# Mutating a nanobody against an Aliarcobacter LytR/AlgR family response regulator

Target, a transcription factor or possibly one domain of it: MNLKKILQRISIYKEEKNISKKILGKVSDKIYLVETDEIFYIKADLDEIIIRTKDNFVYAKKKIGDIEEILKDKNFFRVHRSYIVNVDKIKSIKSIEQSKLEIFFNGIDEFIVSSKDGAKDFREYLDKKSI

Starting nanobody (VHH): QVQLVESGGGLVQTGDSLRLSCAASGRTSSILRMGWFRQAPGKERELVAAIRAGGGSTYYADFAKGRFTISRDNAKNMLYLRMSSLKPEDTAVYYCAAFASDGALYGDNEFNYWGQGTQVTVSS

This is the structural model for those sequences.
């Protein structure tokens, strides 16, 4: 096997390994495959989750704990029993009363309020990353 | 940015039917889910039924299954709860609620907009 073929195999292998995990969901009556880097946050909503992307709210029939496990190797953090945030999408974080955090994102207008325990854990996580 | 007004409550007898209505106004396009809650005296507020704003997917508490029907008229921005086979234990204040994707998002399957409630009383 010549060097050119070896380099092609390495490039294909890296591309396969870089395949983003995709989450199947719905927007209205259309099926949507959500790339993890499109996600701002995930909300538990009764028996479903809502995945927030730039322009959409994507519904999936999953428990928030299961999606947390799927995303464990990505820069996602559970800041509330009902919310997982994409740390890479955070614009700013504001400390508020009762040791909670307000979490703001680039490109969407809503913001998430952590739980007290979620805020404690998230502060520890951020301290380890020298943020 | 969303206002909700309930109507249709009242005094009825065991076995009767009643339809509750909720008019939504304001930025209704931001609403993702609507629902009905109820609260009896001395009890915690509990979810009765919920529906996606675009319709289709519904959720019912166990006590409501088979007796209550949630529906929405998107053209009129109306939410309904048809209650049949009413029992004295259905006596409560019924609240219309909405989850809208705006502002501060608190957790816990929270509906962030609420009506003032409408009393339903079911006599024996």
């Amino acid at each position: 096997m010549n060097l050119k073929k070896i380099l092609q195999r390495i490039s294909i292998y890296k591309e396969e390994k870089n395949i983003s995990k995709k989450i199947l969901g719905k927007v209205s009556d259309k099926i949507y495959l959500v790339e993890t880097d499109e996600i701002f946050y995930i909300k538990a909503d009764l028996d479903e989750i809502i995945i927030r992307t730039k322009d959409n709210f994507v519904y999936a029939k999953k428990k928030i704990g299961d999606i947390e496990e799927i995303l464990k190797d990505k820069n996602f953090f559970r800041v509330h029993r009902s919310y997982i945030v994409n740390v890479d999408k955070i614009k700013s974080i504001k400390s508020i009363e009762q040791s909670k955090l307000e979490i703001f994102f680039n490109g969407i207008d809503e913001f998430i309020v952590s739980s007290k325990d979620g805020a404690k854990d998230f502060r520890e996580y951020l301290d380890k990353k020298s943020i | 940015q969303v206002q909700l007004v309930e109507s249709g409550g009242g005094l009825v007898q065991t076995g009767d039917s009643l339809r509750l209505s909720c008019a939504a106004s304001g930025r209704t396009s931001s609403i993702l889910r609507m629902g009905w809650f109820r609260q009896a005296p001395g009890k915690e507020r509990e979810l009765v039924a919920a529906i996606r704003a675009g319709g289709g997917s519904t959720y019912y508490a166990d006590f409501a299954k088979g007796r209550f029907t949630i529906s929405r008229d998107n053209a009129k921005n109306m939410l309904y709860l048809r209650m049949s086979s009413l029992k004295p234990e259905d006596t409560a204040v019924y609240y219309c609620a909405a989850f809208a994707s705006d502002g501060a998002l608190y957790g816990d399957n929270e509906f962030n907009y609420w009506g003032q409630g409408t009393q339903v009383t079911v006599s024996s």

The target site combined strand residues, including K43, D45, E48, I50, F57, Y59, H80, Y83 and F111 to V113, with loop residues such as L46, R81 and E110. Numbering is sequential along each chain and follows no antibody scheme. All structures and effects here are model predictions, untested by experiment.

Mutations are always in the nanobody. Each variant was compared with the template, the best design up to that point. The first template was the starting nanobody, which had no reliable placement on the target.

## 1. L105S

L105S was predicted to impair binding. It exchanged a hydrophobic CDR3 side chain for a small polar one. Neither version docked convincingly, so no contacts could explain the difference, and leucine stayed.

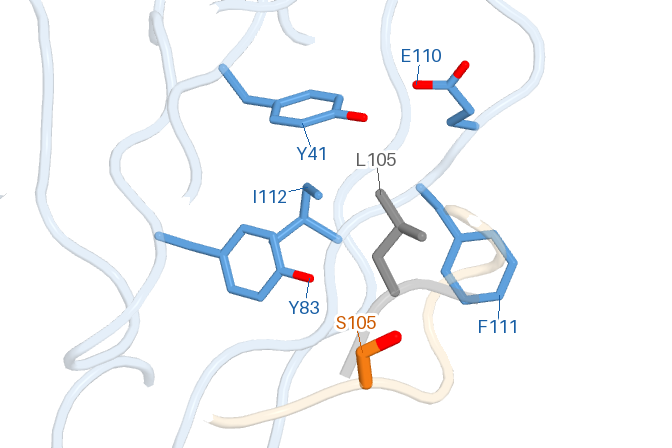
L105S near target Y41, Y83 and I112, with the old side chain gray, the new one orange and target residues blue. These views use one predicted model apiece and draw its polar contacts as dashes; a bond that most other predictions lack is treated as absent in the text.

## 2. G107D

G107D gave a predicted loss. Aspartate added charge and restricted the backbone at a CDR3 glycine, but the complex remained too uncertain to tell whether either mattered. The template was unchanged.

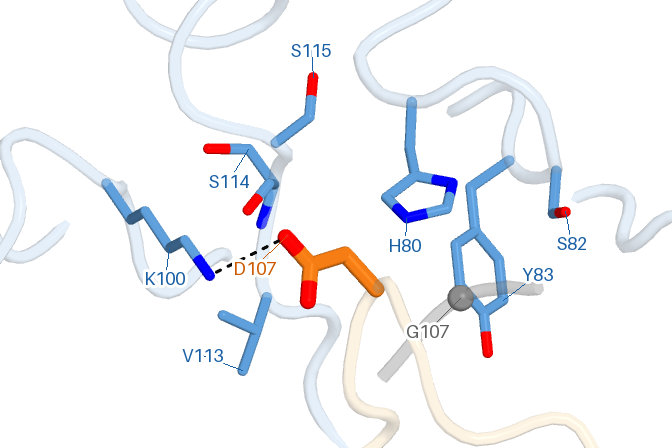
G107D with target H80, Y83, K100 and S114.

## 3. L32V+Y59F+A104L

The combination L32V+Y59F+A104L was also a predicted loss. It shortened a CDR1 side chain, removed a CDR2 hydroxyl and added bulk to CDR3. With still no dependable pose, the mutations could not be judged separately, and none was kept.

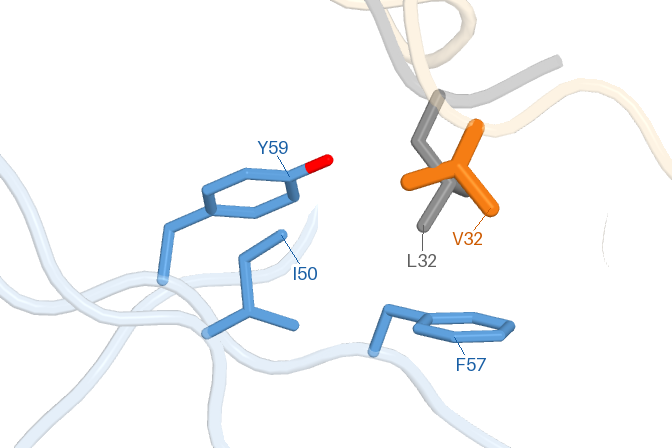
L32V with target I50, F57 and Y59.

## 4. G107A

G107A produced a large predicted gain and became the template. The nanobody now had a defined pose. A107 packed against target H80, Y83 and S114, while its backbone hydrogen-bonded to H80 and to the backbone of target V113.

Nearby, the nanobody's G103 bonded to the main chain of target F111, and its L105 to that of F111 and V113, so CDR3 lay along a target strand. Alanine's methyl group probably supplied close packing and steadied this conformation, without the bulk or charge of aspartate.

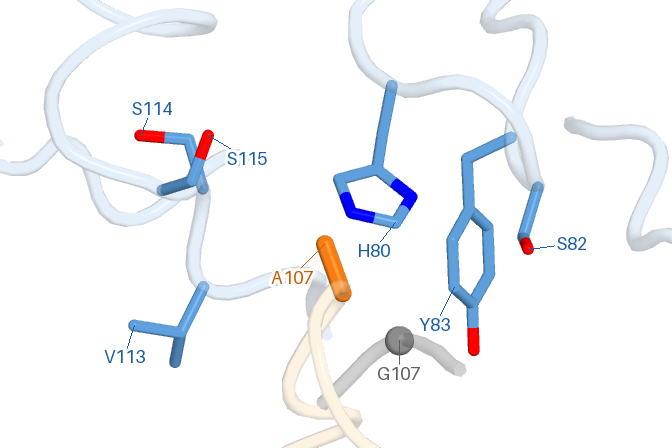
G107A with target H80, Y83, V113 and S114.

## 5. Y106L

Y106L was predicted to impair binding. Both side chains rested on target V113 at this CDR3 position, and nanobody D108 even gained a salt bridge to target K100. The contacts therefore did not account for the loss, although the broad ring may have covered the valine better. Tyrosine was retained.

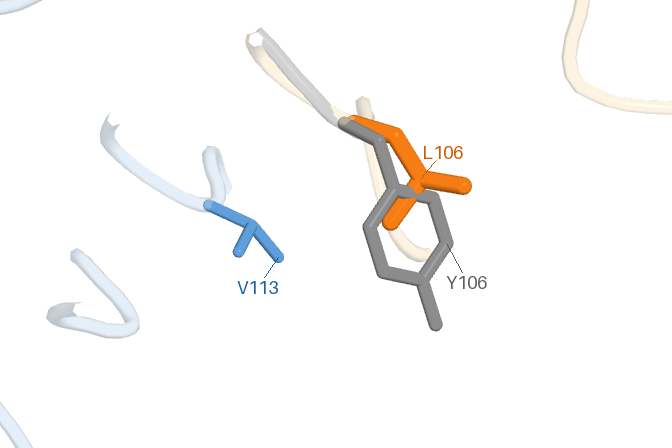
Y106L with target V113.

## 6. R52N+G103T+A107G

A large predicted loss followed R52N+G103T+A107G, and the pose became unreliable. In the template, R52 of CDR2 had formed a salt bridge with target E48 and packed on target Y59, while G103 and A107 had held the target strand through their backbones. Undoing the helpful alanine was a likely cause, though the other mutations were not tested alone. All were dropped.

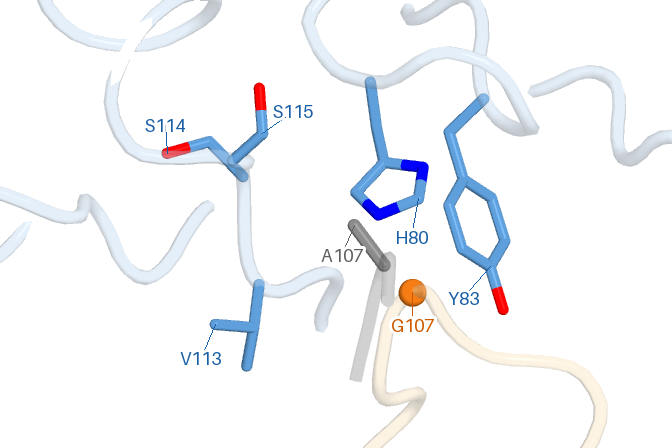
A107G with target H80, Y83 and V113.

## 7. G103K+L105V+Y106L

G103K+L105V+Y106L was predicted to impair binding severely and was discarded. No credible pose remained. All the mutations fell in the CDR3 stretch that followed target F111 to V113, where L105 had also packed against target Y41 and E110. Reshaping this stretch may have disrupted the backbone pairing, but this variant could not show which change mattered most.

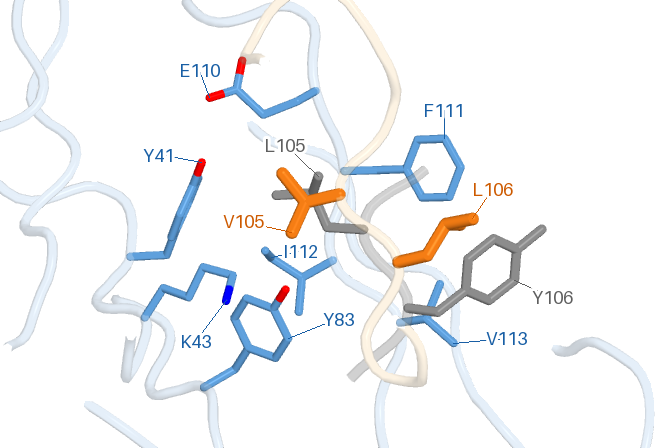
L105V and Y106L with target Y41, E110, F111 and V113.

## 8. S101W

S101W resulted in a predicted loss. Serine, in CDR3, had touched target F57, and tryptophan reached target E110 as well. Further along the loop, however, A107 lost its hydrogen bonds to target H80 and V113. The large ring may have nudged CDR3 out of position, costing more than the added contact returned. It was not kept.

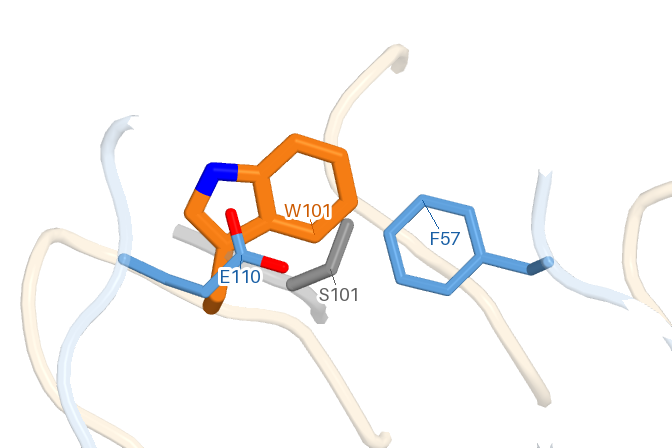
S101W with target F57 and E110.

## 9. F99Y

With F99Y, the predicted loss was large. The CDR3 phenylalanine had packed against target K43 and I50, whereas the tyrosine variant could not be placed with confidence. Only a hydroxyl had been added, suggesting that this spot lacked room or a bonding partner for it. Phenylalanine stayed.

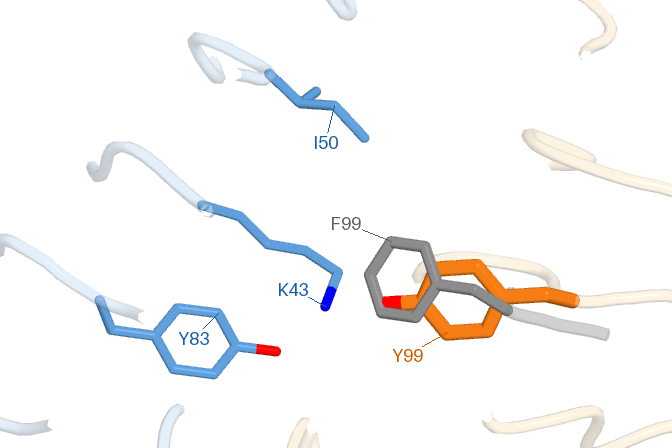
F99Y with target K43, I50 and Y83.

## 10. R52I+F99S+Y106R

R52I+F99S+Y106R was predicted to impair binding, and the nanobody shifted on the target. I52 gave up arginine's salt bridge and packed against target D45, L46, E48 and Y59. S99 made no lasting contact, and R106 only grazed target Y83 and V113.

Nanobody S57 gained hydrogen bonds to target E48 and K61, but R33 lost target L46 and E48, and A107 lost its backbone bond to target V113. The new CDR2 contacts apparently did not make up for the losses, and the template stood.

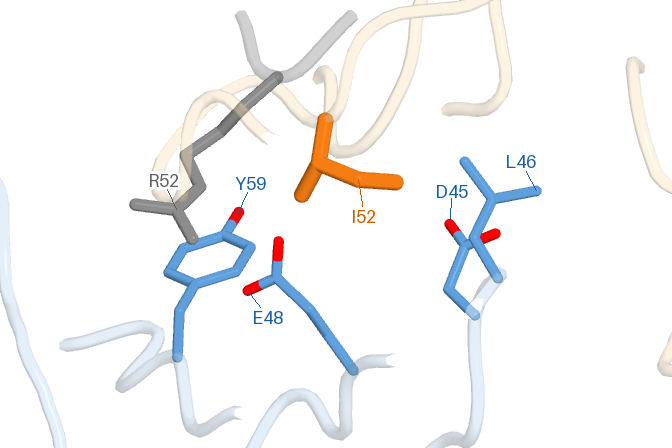
R52I with target D45, L46, E48 and Y59.

## 11. S101V

S101V brought a large predicted gain and was carried forward alongside G107A. Valine kept serine's contact with target F57 and added target E110, although nanobody F99 no longer touched target I50. Tryptophan had reached the same partners, so size was probably the difference: valine offered a compact nonpolar surface without breaking the backbone bonds at A107.

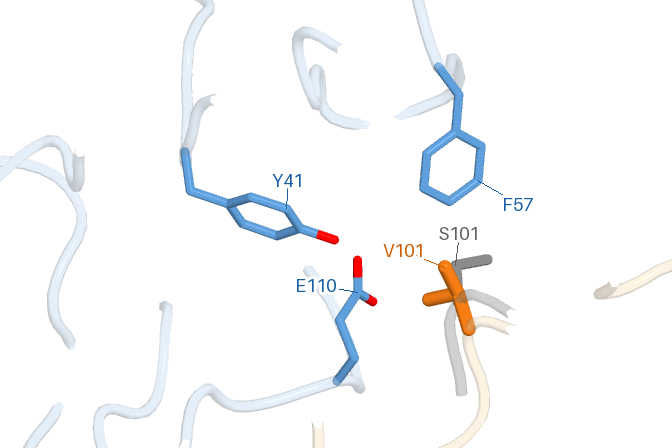
S101V with target Y41, F57 and E110.

## 12. F99D

F99D was predicted to impair binding sharply. Phenylalanine had lain against target K43, but aspartate found no steady partner despite its opposite charge. The pose moved: nanobody L105 gained packing on target F111 and I112, while L32 lost a backbone hydrogen bond to target Y59 and R33 lost target L46 and E48. Packing against the lysine, presumably its hydrocarbon stem, seemed more useful here than offering it a charge. The mutation was dropped.

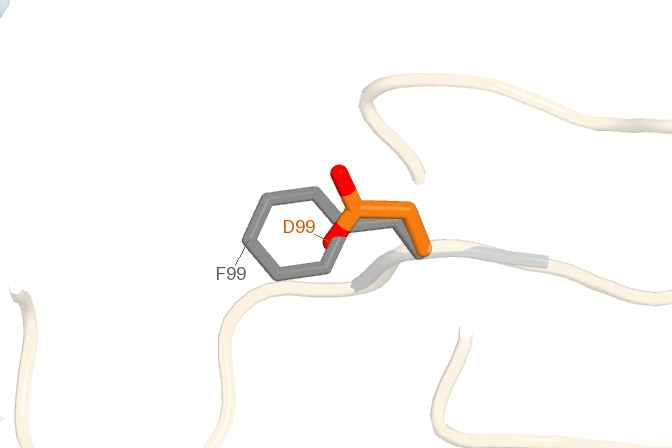
F99D, with the old nanobody laid onto the new pose and no target residue close enough to be drawn.

## 13. L105Y

L105Y caused a large predicted loss and left no trustworthy pose. Leucine had fitted against target Y41 and E110 while its backbone paired with target F111 and V113. A rigid, larger ring probably could not occupy that space with the backbone still aligned. The template kept leucine.

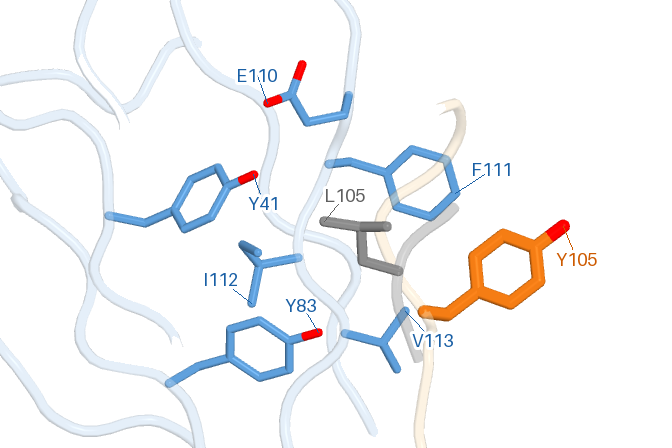
L105Y with target Y41, Y83, E110 and I112.

## 14. S57Y+F99L+L105I

For S57Y+F99L+L105I, the prediction was again a large loss, with no settled placement. The variant put a bulky ring in CDR2, where serine had only brushed target D47 and E48. It also removed the ring against target K43 and altered the branching at nanobody position 105. These effects could not be separated here, and the set was discarded.

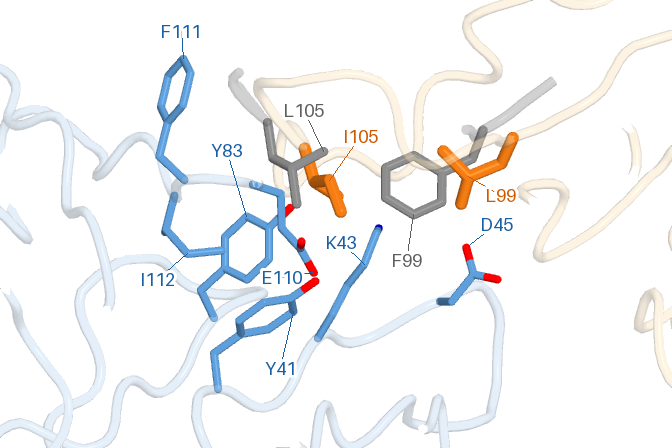
L105I and F99L with target Y41, K43, Y83 and I112.

## 15. L105V

L105V alone was predicted to impair binding greatly, and the defined pose disappeared. Valine, one carbon smaller than leucine, may have been too short to fill the space beside target Y41 and E110 and support the strand pairing. This mutation could have been enough to explain variant 7. It was not adopted.

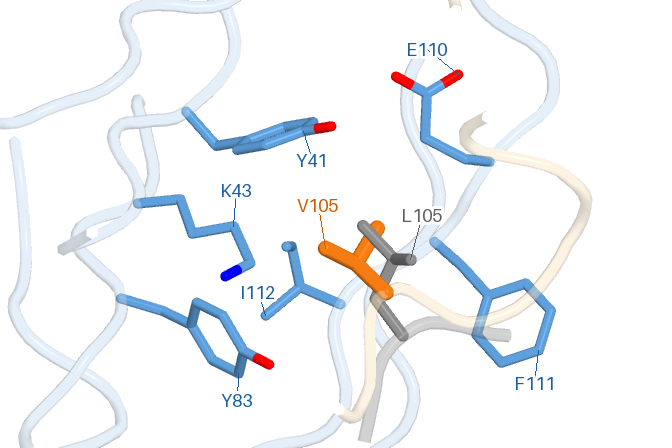
L105V with target Y41, Y83, E110 and I112.

## 16. F99L

F99L gave a large predicted loss. Leucine still packed on target K43, but nanobody L32 lost target I50, and nanobody E110 came close to the similarly charged target D45. Hydrophobicity alone was evidently insufficient, and the flat ring may have helped position the surrounding loops. This offered a possible explanation for variant 14. Phenylalanine remained.

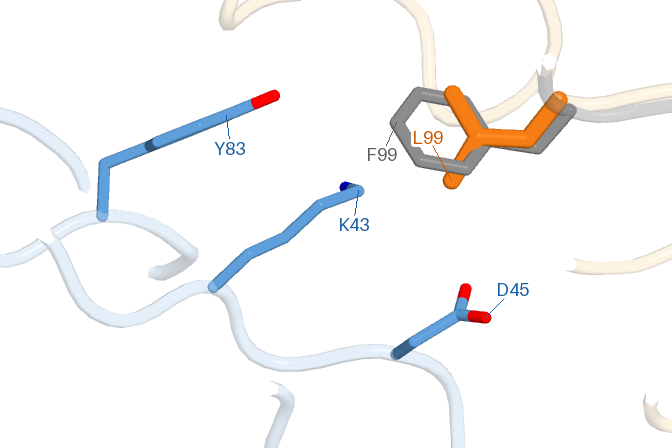
F99L with target K43, D45 and Y83.

## 17. R52N+A53S+L105I

R52N+A53S+L105I was predicted to improve binding and became the template. In CDR2, N52 replaced the salt bridge to target E48 with a hydrogen bond and still packed on target Y59. S53 hydrogen-bonded to that tyrosine, where alanine had made no steady contact. I105 preserved the backbone pairing and the contact with target E110, but exchanged target Y41 for Y83 and I112.

Nanobody S57 gained packing on target L46 and E48. Against this, R33 lost those same partners and approached the like-charged target K43, and nanobody Y59 lost target L46. No single mutation could be credited, but R52N and L105I, both seen in earlier losses, were clearly tolerated in this combination.

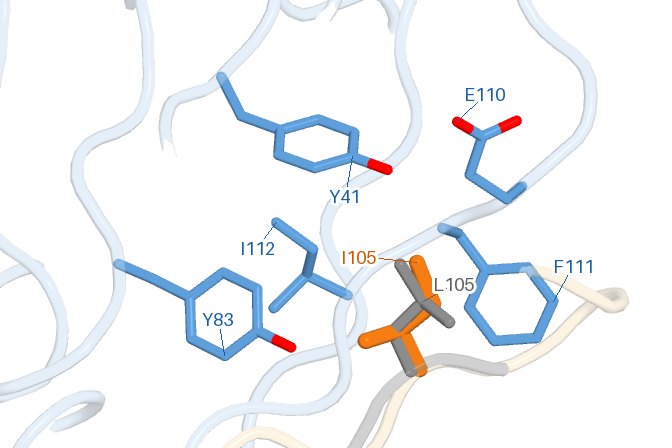
L105I with target Y41, Y83, E110 and I112.

## The resulting design

The best design overall carried R52N+A53S+S101V+L105I+G107A. It had a confidently modelled interface and a large predicted gain over the start.

Final nanobody: QVQLVESGGGLVQTGDSLRLSCAASGRTSSILRMGWFRQAPGKERELVAAINSGGGSTYYADFAKGRFTISRDNAKNMLYLRMSSLKPEDTAVYYCAAFAVDGAIYADNEFNYWGQGTQVTVSS

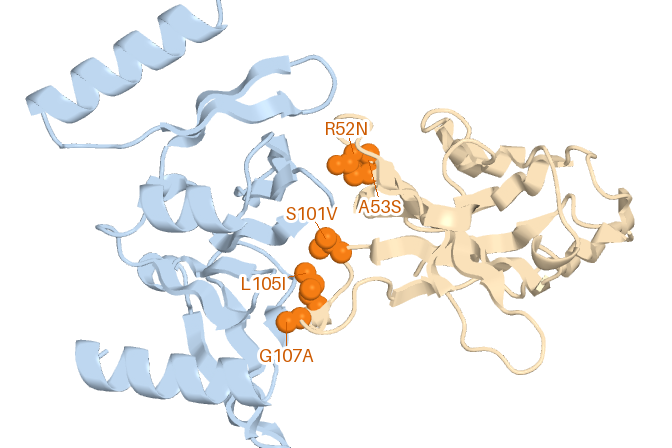
The whole final complex, with the target pale blue, the nanobody pale orange and side chains that differ from the start as orange spheres.

## What this target wants from a binder

The predictions favored a CDR3 whose backbone paired with target F111 and V113 through positions 103, 105 and 107, with closely fitted side chains. The clearest gains came from alanine at 107, against target H80 and Y83, and valine at 101, against target F57 and E110. Position 105 suited leucine or, in the final combination, isoleucine. Position 99 needed phenylalanine against target K43, and tyrosine was preferred at 106 over target V113.

Around this core, nanobody N52, S53 and S57 supplied hydrogen bonds to target E48 and Y59, and L32 packed on target I50 and F57. Salt bridges joined nanobody R33 to target D45, and nanobody E110 to target K43 and R81, though their contributions were not isolated.

The predictions argued against glycine or aspartate at 107, tryptophan at 101, leucine at 106, serine, valine or tyrosine at 105, and every replacement tried at 99. Added contacts tended not to pay when the backbone pairing or neighboring loops were disturbed.